# Mutating a nanobody against a viral nucleoside diphosphate kinase

One aspartate stood out on the target, a nucleoside diphosphate kinase from an unclassified virus. Set in a helix, it met both CDR1 and CDR3 of the starting nanobody, pairing with an arginine, hydrogen bonding to the loop backbone and lying against aromatic rings. All structures and outcomes described here were computed, and none was measured in an assay.

Target sequence: MNQRTFALVKSGAVSRGSVPRILDIIRAGGLEIVREEAVVPLSLDVAKQLYCGKEDMPYWTILMVSVTGSSGVYAMVLEGPDAVKKWRAMMGASKCDGSPTWRDTIRGRFGGPGEADNAVHGSDSPEAAEREIELFFPCVKH

Starting nanobody: QVQLQESGGGLVQAGGSLRLSCAASGSNRIPYFMGWYRQAPGKQREFVAISINGETFYAGSVKGRFTISRDNAKNTVYLQMNSLEPEDTAVYYCNVFVRGELYWGQGTQVTVSA

A model of the two together, with the target as the first chain:
Amino acid sequence: MNQRTFALVKSGAVSRGSVPRILDIIRAGGLEIVREEAVVPLSLDVAKQLYCGKEDMPYWTILMVSVTGSSGVYAMVLEGPDAVKKWRAMMGASKCDGSPTWRDTIRGRFGGPGEADNAVHGSDSPEAAEREIELFFPCVKH
Amino acid sequence: QVQLQESGGGLVQAGGSLRLSCAASGSNRIPYFMGWYRQAPGKQREFVAISINGETFYAGSVKGRFTISRDNAKNTVYLQMNSLEPEDTAVYYCNVFVRGELYWGQGTQVTVSA
């Protein structure tokens, strides 16, 4: 059973040249990258749609800053068994959680010092994944 | 420098079991993930199982037959392979992600005879 999820390398990590290493880690984790595209820059309109439903949250501005930097973002569709859950496990917690392994997670390794610079985004459910994939990779007619 | 040593491969009849081990040395950190891949002759390397931050994930073809586990005190990952089939014949590689880097072992041969 293969599931798809949406994954994004955010502007901070893109600006630091981290994309190739992040892709290597994704593949080493047993996920296939079935779509990928650099979006330079990500428009505010698309960023708002990515985080639809979070507009009233206190961290809304942080989310917008995290993906709208001039270096752009790197969007991907990942595929594999339990891909939504697996990608989120690989990303790690947004902030240091005190665990002995956090600094070796993708977020712990490739994030920056600010709250907005946590390296990557992943869909939080299969339903979110479907919507986010369509937003960045609309269906191709055959 | 982290080094990986696989062991436990060999020849087994269909229906049998093997237990693979992979020990990581050269780092005192607990690896964030440790996993297993395999490559049959003439095929691409494929994912088998991985342990990420305490969670385990399996390829569909091995789910229910293979079990991954870790001993963090020894920085060792294991793959218990039960109900082996001839199509499981491959070189099995471990990998680890630790200190921000990926490491791969040299592989151990598993051969399942009919």

Residues are numbered sequentially along each chain, without an antibody numbering scheme. The aspartate was target D104. The site also included a helix running through target R21 to G29, and another carrying target K85, K86, A89 and M90. Each candidate added one mutation to the parent, meaning the best design up to that point, and was compared with it.

## R99->Q in CDR3

With R99->Q, the modelled complex seemed about as tightly bound as before. Binder R99 had hydrogen bonded to target D104 through its backbone, and glutamine made the same bond. A main-chain contact can survive a change of side chain, which probably explained why removing the positive charge mattered so little. The starting design remained the parent.

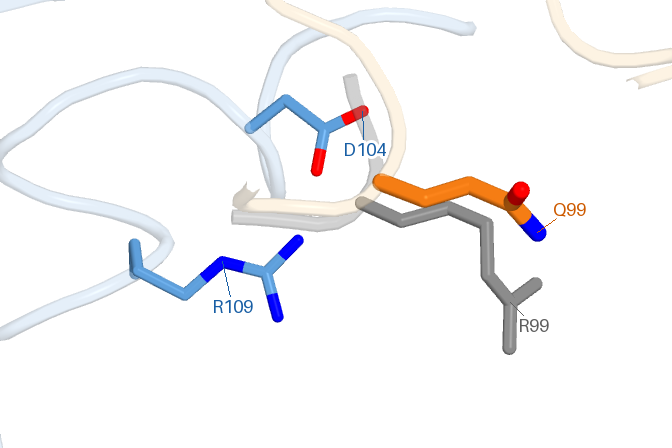
R99->Q near target D104 and R109, with the old side chain in gray, the new one in orange and target residues in blue. These views use one predicted model apiece and draw its polar contacts as dashes; the text goes by what most predictions agree on, which may be fewer bonds.

## Y58->F in CDR2

The predicted effect of Y58->F was that binding got neither stronger nor weaker. Binder Y58 only grazed target P81, as did phenylalanine. The mutation removed a hydroxyl at the fringe of the interface, where it apparently had little to do. The parent kept its tyrosine.

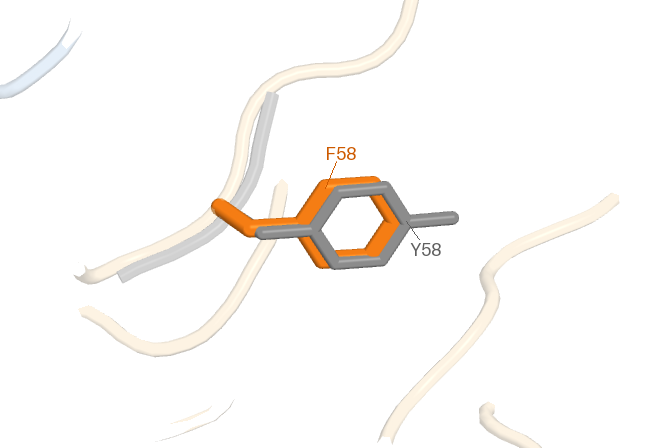
Y58->F, with no target residue near enough to be drawn.

## I50->G in CDR2

With I50->G engineered into the binder, the target was predicted to find it a far looser partner. Binder I50 had rested against target G29, whereas the glycine candidate could not be placed reliably on the target.

Because target G29 has no side chain, a binder must supply the bulk for close packing there. Removing the isoleucine probably left a hollow and may also have made the binder's backbone more flexible. The mutation was discarded.

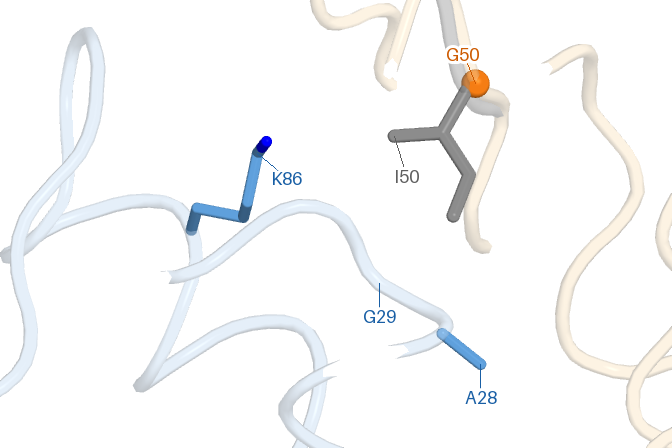
I50->G laid onto the parent's pose, with target A28, G29 and K86.

## L102->I in CDR3

With L102->I, the binder was predicted to hold the target more firmly. Binder L102 had lain against target D24 and A28. Isoleucine kept those contacts and also reached target I25.

The two side chains are equal in size, but isoleucine branches closer to the backbone. That shape seemingly fitted this face of the helix better, adding a hydrophobic contact without adding bulk. This candidate became the parent.

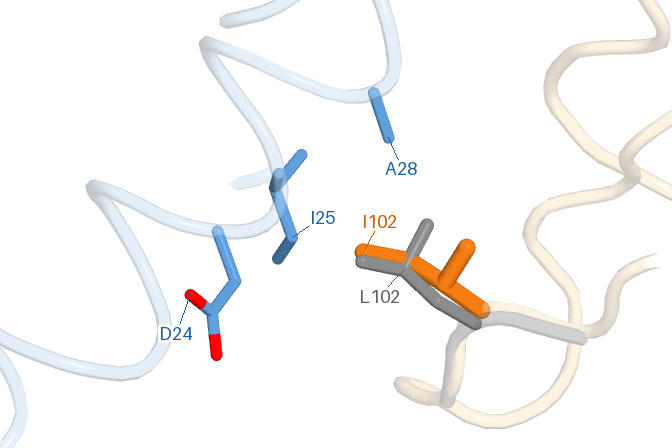
L102->I beside target D24, I25 and A28.

## F57->T in CDR2

When F57->T was applied, contact with the target was expected to weaken sharply. The ring of binder F57 had spread across target D82, K85, K86 and A89. With threonine, no dependable arrangement of the complex emerged.

Lysines are charged only at their tips, and their hydrocarbon stems can form a good bed for an aromatic ring. A short, polar threonine probably could not cover that surface. F57 stayed in the parent.

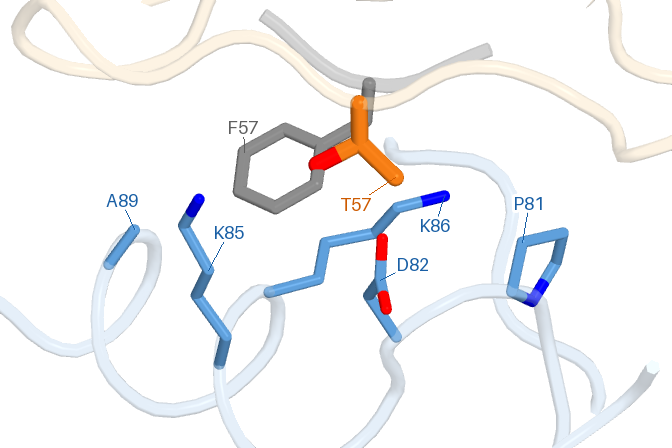
F57->T with target P81, D82, K85, K86 and A89.

## E101->Q in CDR3

With E101->Q, the computed complex seemed roughly as tightly bound as the parent's. Binder E101 had formed a salt bridge with target R21, which the neutral glutamine merely brushed. Ion pairs at a protein surface often yield little net benefit, since both charges give up favorable contact with water, and that may have been the case here. The mutation was not carried forward.

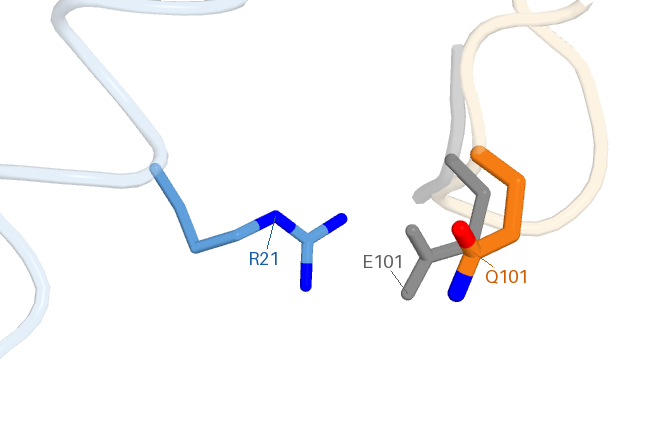
E101->Q next to target R21.

## F97->L in CDR3

The predicted effect of F97->L was that binding got stronger. Binder F97 had touched target I25 and D104, while leucine touched only I25. Elsewhere, binder Y32 gained a hydrogen bond to the backbone of target M90 and lost its contact with target T101, and binder F47 came against target K86.

A smaller side chain that was still hydrophobic may have let the surrounding interface settle more comfortably. Looking at the mutated residue alone would have revealed only a loss. The new parent carried L102->I + F97->L.

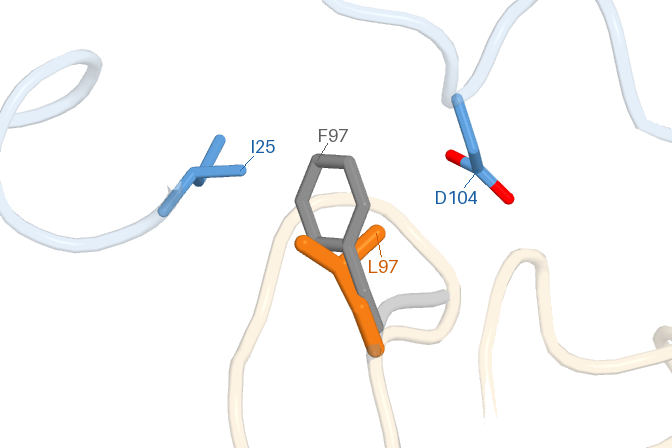
F97->L with target I25 and D104.

## E55->D in CDR2

Once E55->D was built in, the target was expected to find the binder an essentially unchanged partner. Binder E55 had made a salt bridge with target K85. Aspartate, shorter by one carbon, lost the bridge and made only glancing contact with target A89. As at binder position 101, an ion pair appeared to be dispensable. The parent retained E55.

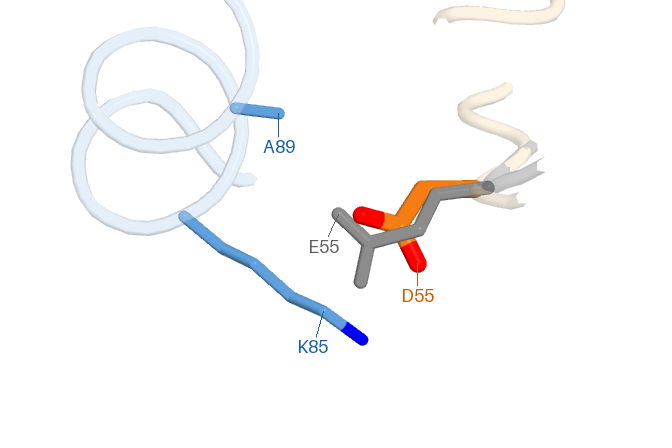
E55->D near target K85 and A89.

## F57->D in CDR2

With F57->D, the modelled binder held the target far less firmly. In the parent, the ring covered target D82, K85, K86 and A89, but this candidate gave no trustworthy pose from which to read new contacts.

An acid might look well matched to the target's lysines. However, it removed the broad nonpolar face and would have brought a negative charge near target D82, and either change could have hurt. The mutation was dropped.

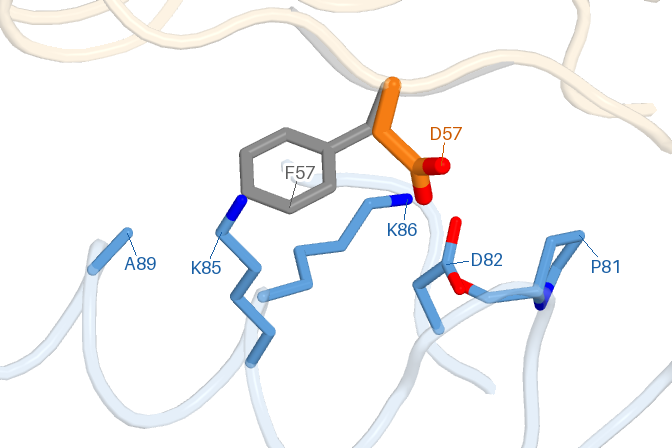
F57->D superimposed on the parent's pose, with target P81, D82, K85, K86 and A89.

## F57->W in CDR2

When F57->W was applied, the hold on the target was predicted to weaken. Tryptophan preserved the packing against target D82, K85, K86 and A89 and added a hydrogen bond to D82. Yet binder Y32 lost its bond to the backbone of target M90 and returned to target T101, while binder F47 left target K86.

These shifts reversed the ones seen elsewhere with F97->L, suggesting that the larger ring gained its local bond at the expense of the wider fit. The parent was unchanged.

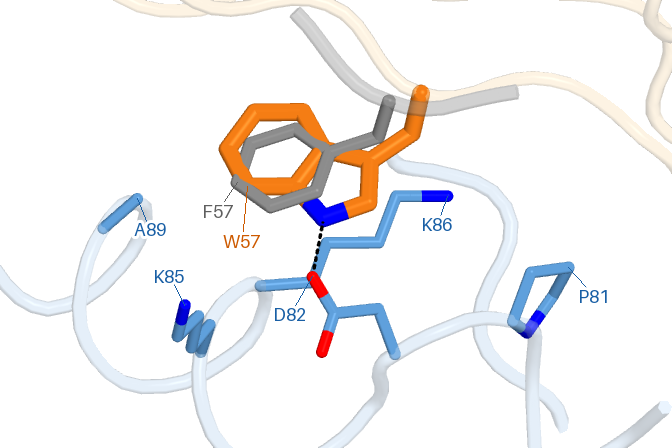
F57->W among target P81, D82, K85, K86 and A89.

## F33->I in CDR1

With F33->I, the predicted complex seemed much more loosely bound. Binder F33 had covered target A28 and G29, whereas isoleucine only skimmed target M90. The backbone of binder G100 lost its hydrogen bond to target D104, and binder F47 parted from target K86. Binder Y32 again exchanged its bond to target M90 for contact with target T101.

Hydrophobicity alone was evidently insufficient. The small residues at the end of this target helix probably suited the reach and flat face of a ring. F33 was kept.

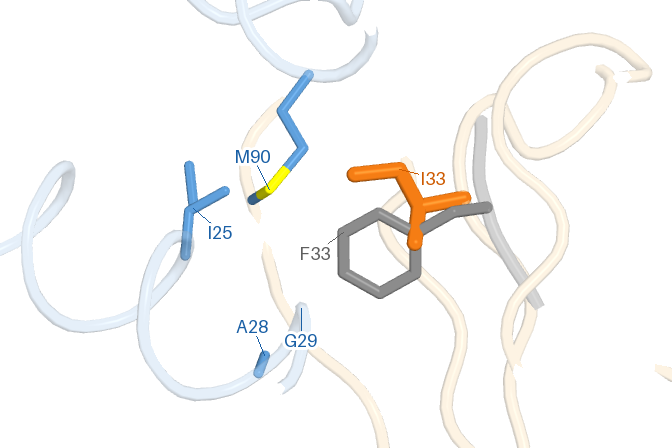
F33->I with target I25, A28, G29 and M90.

## Y32->F in CDR1

The computed effect of Y32->F was that binding got much stronger. Binder Y32 had hydrogen bonded to the backbone of target A89 and M90 while nestling against M90, D104 and T105. Phenylalanine gave up those bonds, kept the packing and extended it to target T101. In addition, binder L97 reached target D104, and the backbone of binder G100 gained a hydrogen bond to target R109.

A hydroxyl at an interface must shed water, and its bonds restrict where the ring can sit. Removing it may have freed both the ring and CDR3 to fit better. The parent now carried L102->I + F97->L + Y32->F.

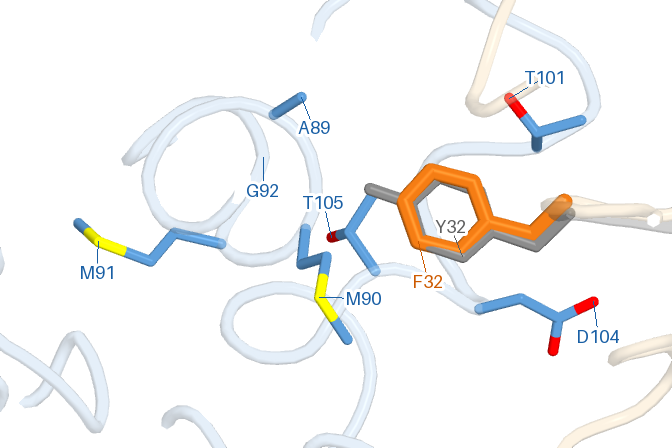
Y32->F with target residues including A89, M90, T101, D104 and T105.

## F57->S in CDR2

With F57->S engineered in, the target was predicted to find the binder a looser partner. Serine stayed against target D82 and hydrogen bonded to it and to the backbone of target P81, but the ring's contacts with K85, K86 and A89 were gone. Target K86 now met binder I50 and I52 instead of F47.

The new polar bonds apparently did not repay the lost aromatic surface. The setback was milder than with threonine or aspartate, although those candidates had different parents. Serine was not adopted.

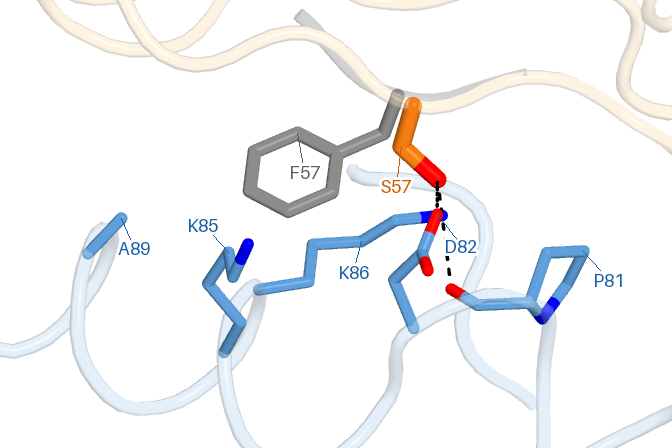
F57->S beside target P81, D82, K85, K86 and A89.

## F57->W in CDR2, revisited

With F57->W on the current parent, the binder was expected to hold the target about as firmly as before. Tryptophan lay on target K85, K86 and A89 but no longer on D82. Binder I52 traded target M90 for K86, and binder W104 reached target A28. Meanwhile, binder F47 lost target K86, and binder G100 lost its bond to target R109.

Gains and losses seemed to cancel. The same mutation had been unfavorable before Y32->F, so its effect appeared to depend on the background. The parent kept F57.

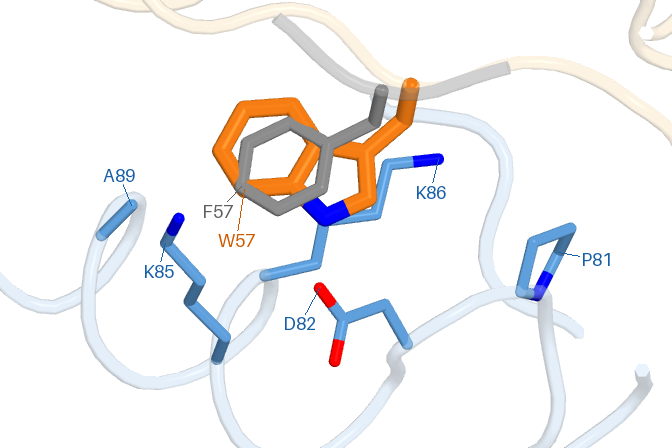
F57->W with target P81, D82, K85, K86 and A89.

## I102->V in CDR3

When I102->V was applied, predicted binding persisted almost unchanged. Binder I102 had touched target D24, I25 and A28, while the shorter valine reached only A28. The bond from binder G100 to target R109 also disappeared.

The contacts did not explain why these losses cost so little. Valine shares isoleucine's branching near the backbone, so that shape may have mattered more than reaching target I25. The parent retained I102.

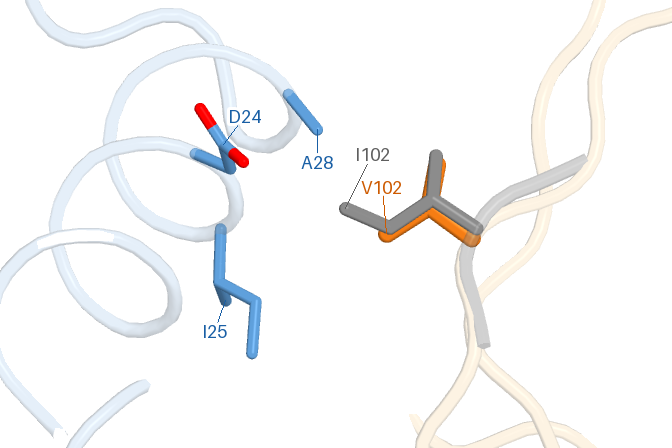
I102->V beside target D24, I25 and A28.

## L102->I + F97->L + Y32->F

The best design overall combined L102->I + F97->L + Y32->F. It was predicted to bind far better than the starting nanobody, and its interface was modelled with confidence.

Final nanobody: QVQLQESGGGLVQAGGSLRLSCAASGSNRIPFFMGWYRQAPGKQREFVAISINGETFYAGSVKGRFTISRDNAKNTVYLQMNSLEPEDTAVYYCNVLVRGEIYWGQGTQVTVSA

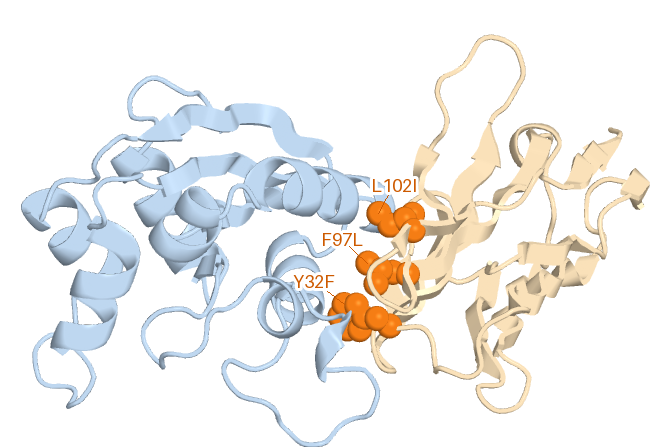
The whole final complex, with the target in pale blue, the binder in pale orange and the side chains from L102->I + F97->L + Y32->F as orange spheres.

## What this target wanted from a binder

The predictions favored well-fitted nonpolar side chains. Binder F33 and I50 supplied a ring and aliphatic bulk over the small residues around target G29. Binder F57 covered the patch around target K85 and K86, where tryptophan at best matched it. Phenylalanine was strongly preferred to tyrosine at binder position 32. Beside target I25, the preferences were leucine over phenylalanine at binder position 97 and a beta-branched side chain at 102.

Polar contacts accompanied this packing. Target D104 held binder R29 and the backbone of binder R99 and G100, while binder Y37 and N95 bonded to the target backbone at A28. R29, Y37 and N95 were never mutated, so their importance remained untested. The salt bridges from binder E55 and E101 could each be lost at little predicted cost.

The predictions argued against glycine at binder position 50, isoleucine in place of the ring at 33, and small polar or acidic residues at 57. On this surface, they favored preserving close hydrophobic packing over trading it for extra hydrogen bonds.